# Substitutions in a minibinder against a cyanobacterial circadian clock protein

The target is a circadian clock protein from Cyanophyceae, possibly a single domain of it.

Target sequence: MFAMKSTYSLKLYIASNTVNSQLAMNTLTEICHEDLNDDCHIEIIDILDNFEKAETEKIVAIPTLLLQSAYSSQKRLVGNLSNREQVLQEIKMLQKNAVYN

Starting binder sequence: GMSEEEAVEESLKDFSEEDRKQFLKIYEKYRSLAKKEGEAGNVIIFPYEVRFPSKKTGNPRTLRLPEEDQDFFARLFQ

Structure prediction before any mutation:
């Protein structure tokens, strides 16, 4: 019943030492803090140490962000997340989709 | 439960039709190579490289992409 305290589950698949992965991480942490009131669970998965997890989730490109809320299907965003406004809109759409059940 | 086809389609959902077709053309080339070497797992693209499991070495294999493919992915993953 009270298993999760965060509204948003944000899983970011990265490869260490790549510029695009660092940009994606920066964008995601900024959004969580500035726009989501820290109501997010961020998990960073480095595929160099976790290739099996990337295969299980069927990741096809790095970096990839997996977005989920309690009531939504999982969404995927590929790339360095440089368009902050687009990323935020996709996250906010998770709540909108839950309402449309 | 998402299938591999569904996961690929969802990953490409925000790209233009032309970009999706080009991505899939490149992806399937390396998927075919990966299948010969490892039989399992999807191929993962870092803009300048592709990585997939390989039974030939017992470790994942990484290949540098040709320059034109690197340019394509560098634009696409911005």
């Amino acid at each position: 019943m009270f298993a999760m305290k965060s509204t948003y589950s944000l899983k970011l698949y990265i490869a260490s030492n790549t510029v695009n992965s660092q940009l994606a991480m920066n964008t995601l942490t900024e959004i969580c803090h500035e726009d989501l009131n820290d109501d997010c669970h961020i998990e960073i998965i480095d595929i160099l140490d976790n290739f099996e997890k990337a295969e299980t989730e069927k990741i096809v490109a790095i970096p990839t962000l997996l977005l989920q809320s309690a009531y939504s299907s999982q969404k995927r965003l590929v790339g360095n997340l440089s368009n902050r406004e687009q990323v935020l809109q996709e996250i906010k759409m998770l709540q909108k989709n839950a309402v449309y059940n | 439960g998402m299938s591999e086809e569904e996961a690929v389609e969802e990953s490409l959902k925000d790209f233009s039709e032309e970009d999706r077709k080009q991505f899939l053309k490149i992806y399937e080339k390396y998927r075919s190579l990966a299948k010969k070497e490892g039989e399992a797992g999807n191929v993962i693209i870092f803009p300048y490289e592709v990585r997939f499991p390989s039974k030939k070495t017992g470790n994942p294999r990484t290949l540098r992409l040709p320059e034109e493919d690197q340019d394509f992915f560098a634009r696409l993953f911005q």

Every structure and every statement about binding here comes from computation, with nothing measured by experiment.

1. Following M2Y, Y27M and F46E, the binder is predicted to bind much more weakly. In the starting design, Met2 makes a backbone hydrogen bond to target Lys58, Tyr27 rests on target Val60, and Phe46 lies against target Ala15, Ile47 and Ile62. A carboxylate plausibly suits that nonpolar patch poorly, but the variant cannot be placed reliably and no one substitution can be blamed.

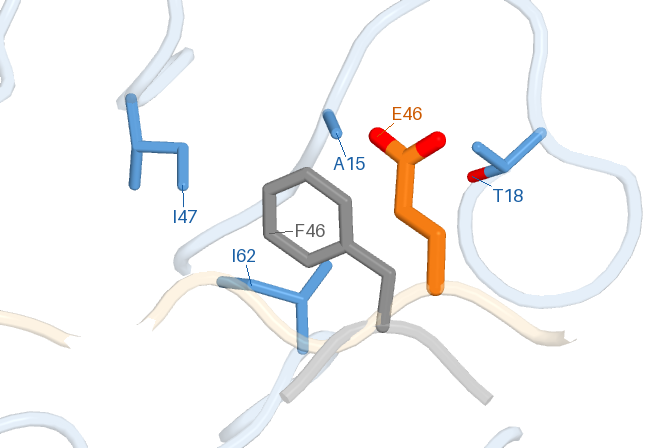
F46E, laid onto the earlier pose near target Ala15, Ile47 and Ile62, with the old side chain gray, the new one orange and target residues blue. Each close-up shows one of several predicted models, with close polar atoms joined by dashes; the description keeps to bonds found in a majority of the models.

2. Should D14P and F46R be made, recognition of the target is expected to deteriorate. Binder Asp14 starts near the like charge of target Glu90, so removing it might seem helpful, but position 46 again trades its ring for a charge. With the new pose uncertain, a dislike of charge there is only an inference.

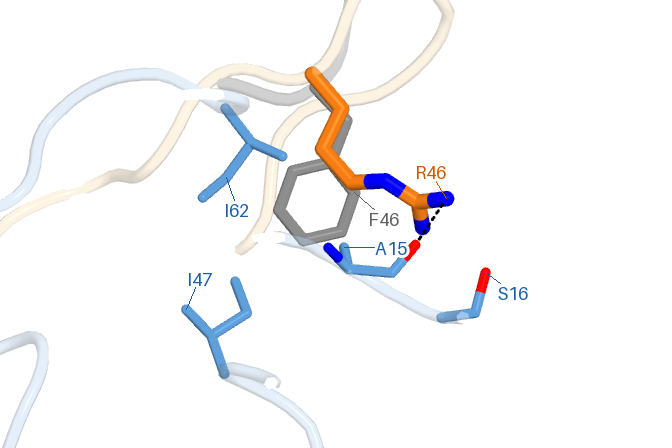
F46R beside target Ala15, Ile47 and Ile62.

3. Basically, N42S, P53E and F77L push predicted binding upward. Binder Asn42 touches target Lys58 and hydrogen-bonds to the Ile59 backbone, whereas Ser42 hydrogen-bonds to target Glu55. Binder Glu53 keeps the proline's contact with target Phe51 but not with Glu55. Binder Leu77 gives up target Val78 while retaining Ala61 and the backbone hydrogen bond with Asn80. The serine's new bond may help, though its share is unknown. All three carry forward as the running best.

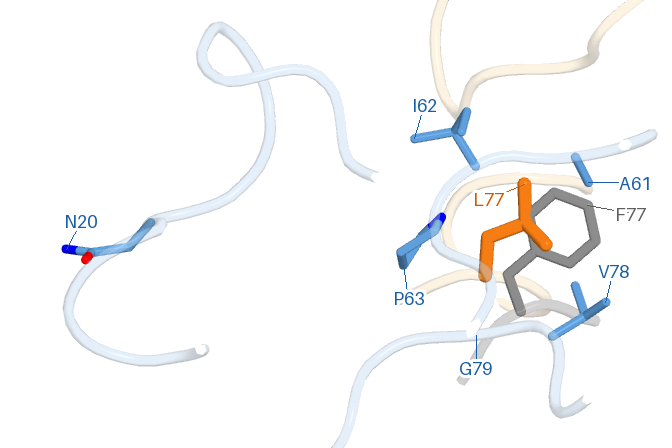
F77L among target Asn20, Ala61 and Val78.

4. The L77M, Q78M form of the binder is predicted to grip the target less tightly than the running best. Binder Met77 keeps target Ala61 and regains Val78, and both positions preserve their backbone hydrogen bonds to target Asn80. These contacts do not explain the decline.

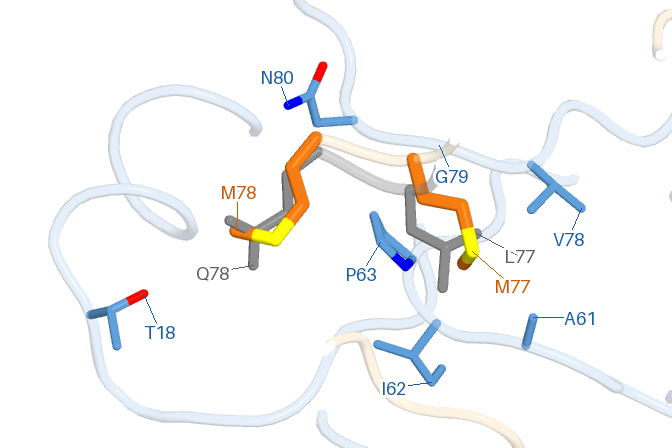
L77M and Q78M near target Ala61, Val78 and Asn80.

5. Following F46L and P47V, the binder is predicted to bind more strongly. Of the phenylalanine's partners, binder Leu46 keeps only target Ile62, and position 47 shifts from grazing target Ile62 to grazing Asn20. Elsewhere, binder Phe23 meets target Val60, binder Arg51 meets target Leu48, and binder Lys55 forms a salt bridge with target Glu55. A smaller nonpolar side chain and a loop freed of proline may let the binder settle better. This becomes the running best.

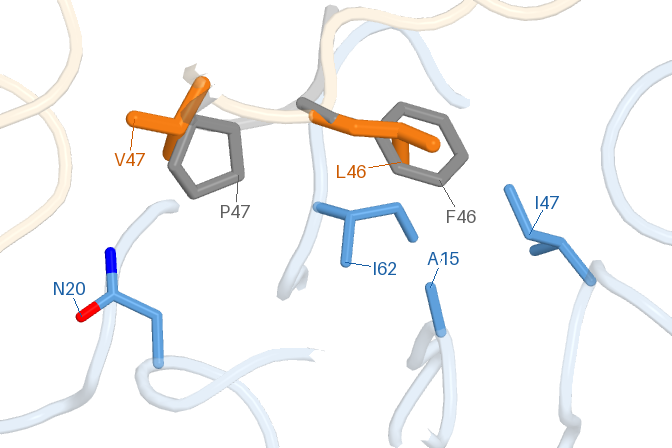
F46L and P47V with target Ala15, Asn20, Ile47 and Ile62.

6. Should F23M, V43I and K55H be made, modelled recognition will deteriorate sharply. Binder Phe23 covers target Val60 and Ala61, while Met23 holds no stable contact. Binder His55 drops the salt bridge, Ile43 only skims the target as the valine does, and binder Ile44 leaves target Ile59. The lost nonpolar cover and charge pairing could both contribute.

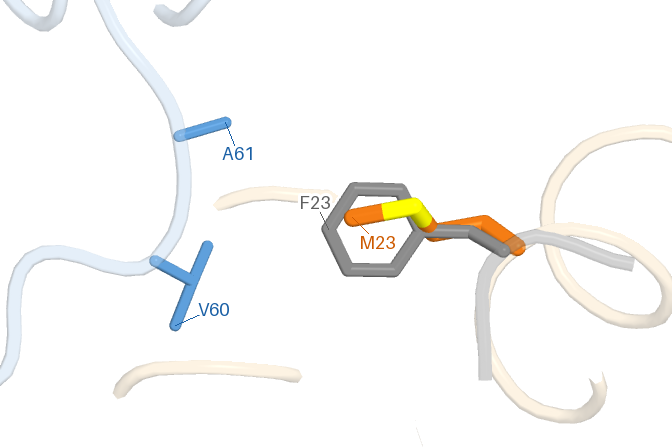
F23M beside target Val60 and Ala61.

7. Basically, F23L, E53Q and Q78V push predicted binding far downward. They remove the binder's ring over target Val60 and Ala61, a charge beside target Phe51, and a terminal glutamine that brushes target Gly79 to Ser82. No dependable pose emerges, but this second decline without Phe23 suggests that its broad ring matters.

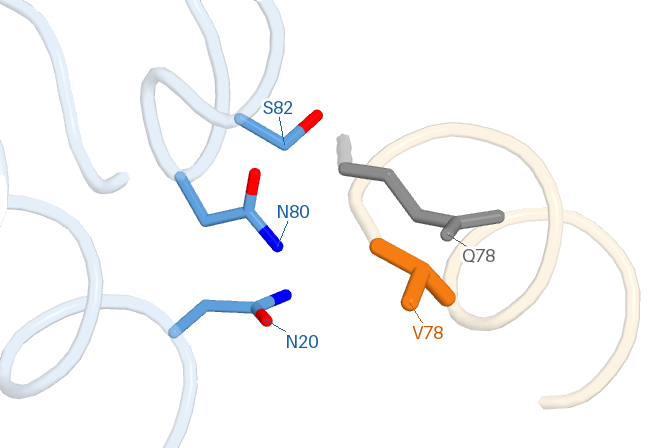
Q78V near target Asn20, Asn80 and Ser82.

8. The S11N, R51L form is predicted to grip the target far less tightly. Binder Ser11 lightly touches target Val60, Arg76 and Val78. Asn11 instead contacts target Ala61 and hydrogen-bonds to the backbone of Val60 and Ile62, but in a different pose, so these bonds are not simple additions. Binder Leu51 loses the arginine's hold on target Leu48 and Phe51, perhaps for lack of reach.

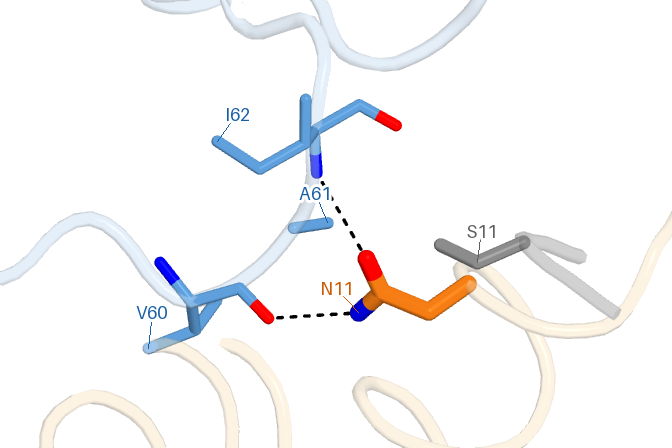
S11N with target Val60, Ala61 and Ile62, the old binder laid onto the new pose.

9. Following S11Q, V43I and E53P, predicted binding is much weaker. Binder Gln11 hydrogen-bonds to the backbone of target Lys58 and Val60 and presses on Val60, Arg76 and Val78. Binder Ile43 and Pro53 keep their predecessors' contacts, while Val8 gains target Val60 and Leu46 gains target Ala15. However, binder Glu10 loses its hydrogen bond to the target Arg76 backbone, binder Ile44 leaves target Ile59, and the salt bridge disappears. A longer residue 11 may displace the first helix.

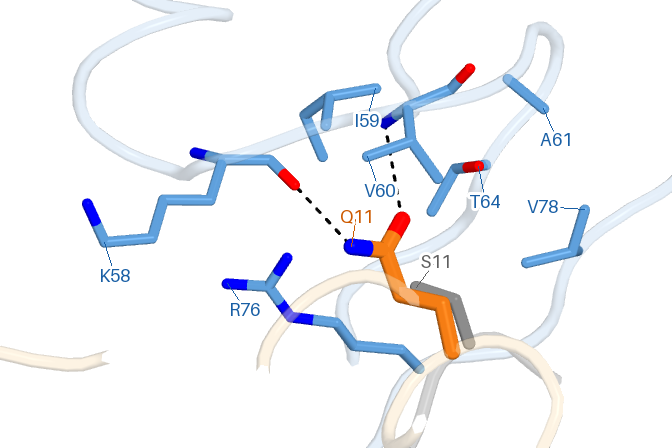
S11Q among target Lys58, Val60, Arg76 and Val78.

10. Should S11Y and V43M be made, recognition is expected to deteriorate greatly. Binder Tyr11 lies on target Ala61 and Val78, binder Val8 reaches target Val60, and Met43 remains marginal. Binder Glu10 and Lys13 both lose their hydrogen bonds to the target Arg76 backbone, again suggesting that bulk at position 11 unseats the helix.

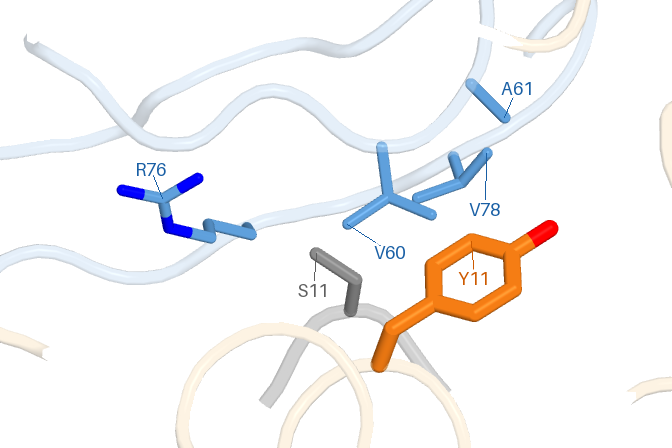
S11Y with target Val60, Ala61, Arg76 and Val78.

11. Basically, F52Y and L63I push predicted binding upward. Binder Tyr52 only grazes target Phe51, as the phenylalanine does, and neither side chain at binder position 63 holds the target. The binder's Lys55 salt bridge is lost, so it appears dispensable. The contacts do not account for the gain, which might arise within the binder's own strands. This becomes the running best.

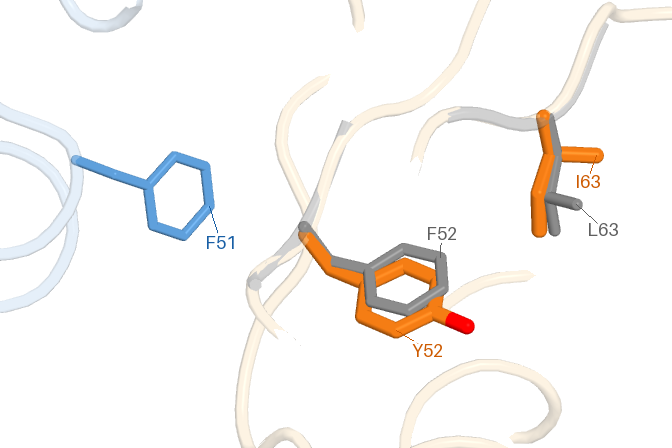
F52Y and L63I, with target Phe51.

12. The Y27F, I45A form is predicted to grip the target much less tightly. Binder Phe27 still rests on target Val60, and binder Ala45 keeps target Ala61 and the backbone hydrogen bonds with Val60 and Ile62. Binder Phe23, however, slips off target Val60. The removed hydroxyl or isoleucine bulk may support this nonpolar cluster.

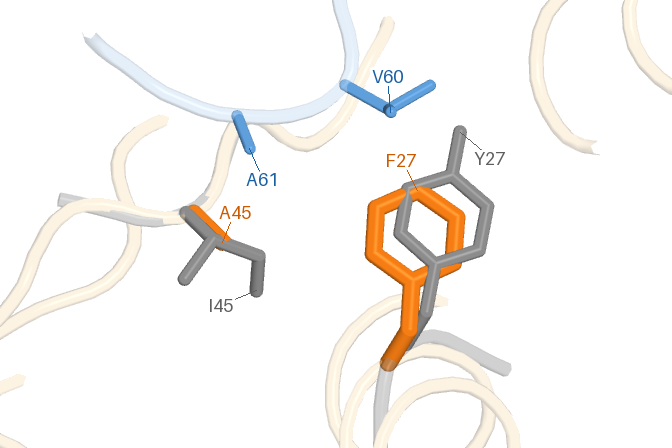
I45A and Y27F beside target Val60 and Ala61.

13. Following V43I and R51L, the binder is predicted to bind far more weakly. Binder Val43 has only slight contact with target Ile59 and Val60, while binder Arg51 lies along target Leu48 and Phe51. The variant's placement is unresolved, and both substitutions have appeared in earlier declines, so either could be responsible.

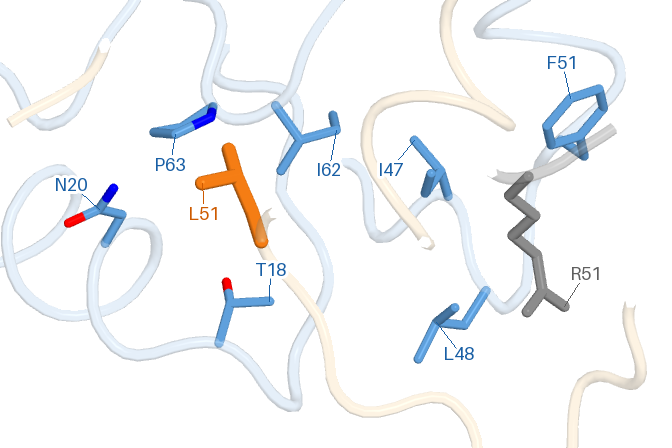
R51L, laid onto the earlier pose near target Ile47, Leu48 and Phe51.

14. Should F23L and I44Y be made, modelled recognition will deteriorate markedly. Binder Ile44 nestles among target Ile47, Phe51, Ile59, Ala61 and Ile62. Tyr44 exchanges the last two for Ala54 and a hydrogen bond to the Glu55 backbone, and binder Pro60 gains target Phe51. Binder Leu23 only brushes target Val60. Both substituted positions thus lose target Ala61, a plausible cost.

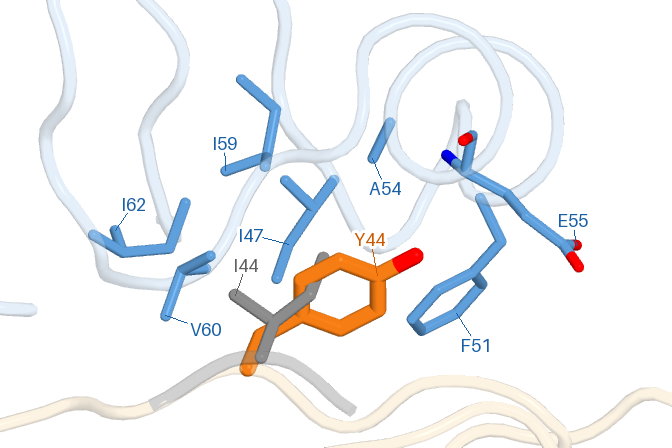
I44Y among target Ile47, Phe51, Ala54, Glu55, Ile59 and Ile62.

15. Basically, S11N and R51L, now made on the current running best, push predicted binding steeply downward. The binder again gives up its small serine near target Val60 and its arginine along target Leu48 and Phe51. This time no pose is trustworthy, which casts further doubt on the asparagine's hydrogen bonds in design 8.

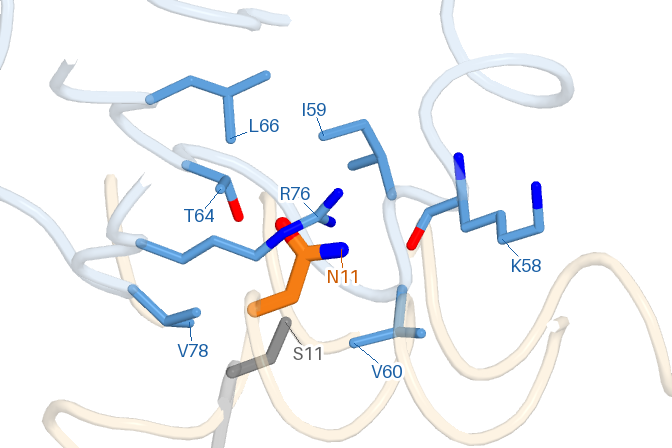
S11N, laid onto the earlier pose near target Val60, Arg76 and Val78.

16. The I44F, V47Y form is predicted to grip the target far less tightly. Like the tyrosine before it, binder Phe44 reaches target Ala54 and Glu55 but abandons Ala61 and Ile62. Binder Tyr47 still only grazes target Asn20. The salt bridge returns and binder Pro60 meets target Phe51, yet binder Phe15 loses target Val78 and binder Arg51 loses target Leu48. A ring at position 44 seems to fit this hollow poorly.

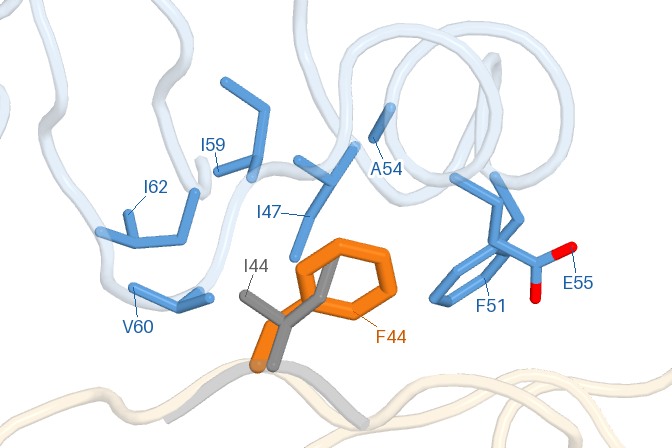
I44F among target Ile47, Phe51, Ala54, Glu55, Ile59 and Ile62.

The best overall is design 11, carrying N42S, F46L, P47V, F52Y, P53E, L63I and F77L. It is predicted to bind far better than the starting design, with a confidently modelled interface.

Final binder sequence: GMSEEEAVEESLKDFSEEDRKQFLKIYEKYRSLAKKEGEAGSVIILVYEVRYESKKTGNPRTIRLPEEDQDFFARLLQ

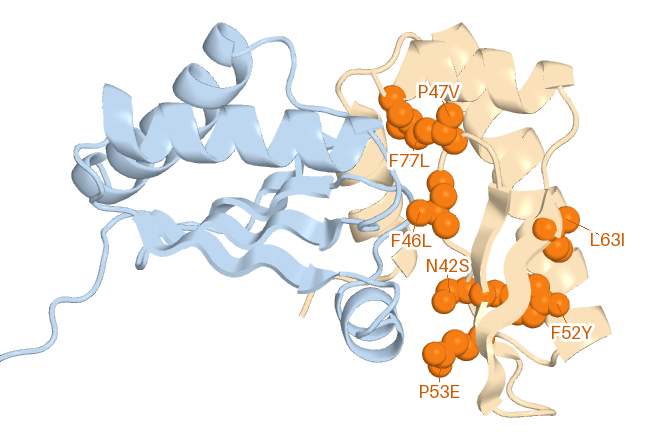
The whole final complex, with the target pale blue, the binder pale orange and side chains that differ from the start as orange spheres.

For this target, the predictions favor nonpolar cover of its Ile59 to Ile62 loop and nearby Ile47 and Phe51, secured by hydrogen bonds to its backbone. On the binder, that means a branched aliphatic Ile44, Ile45 pairing its backbone with target Val60 and Ile62, a nonpolar Leu46, and aromatic Phe23 and Tyr27 over target Val60. Around this core, they favor binder Glu10 and Lys13 bonded to the target Arg76 backbone, Phe15 on target Val78, Ser42 bonded to target Glu55, a long Arg51 along target Leu48 and Phe51, and Leu77 on target Ala61 with its backbone bonded to Asn80.

The predictions disfavor binder designs with a charge at 46, a ring at 44, no ring at 23, leucine at 51, or larger side chains at 11 and 43. Because substitutions always come in groups here, each preference remains an inference.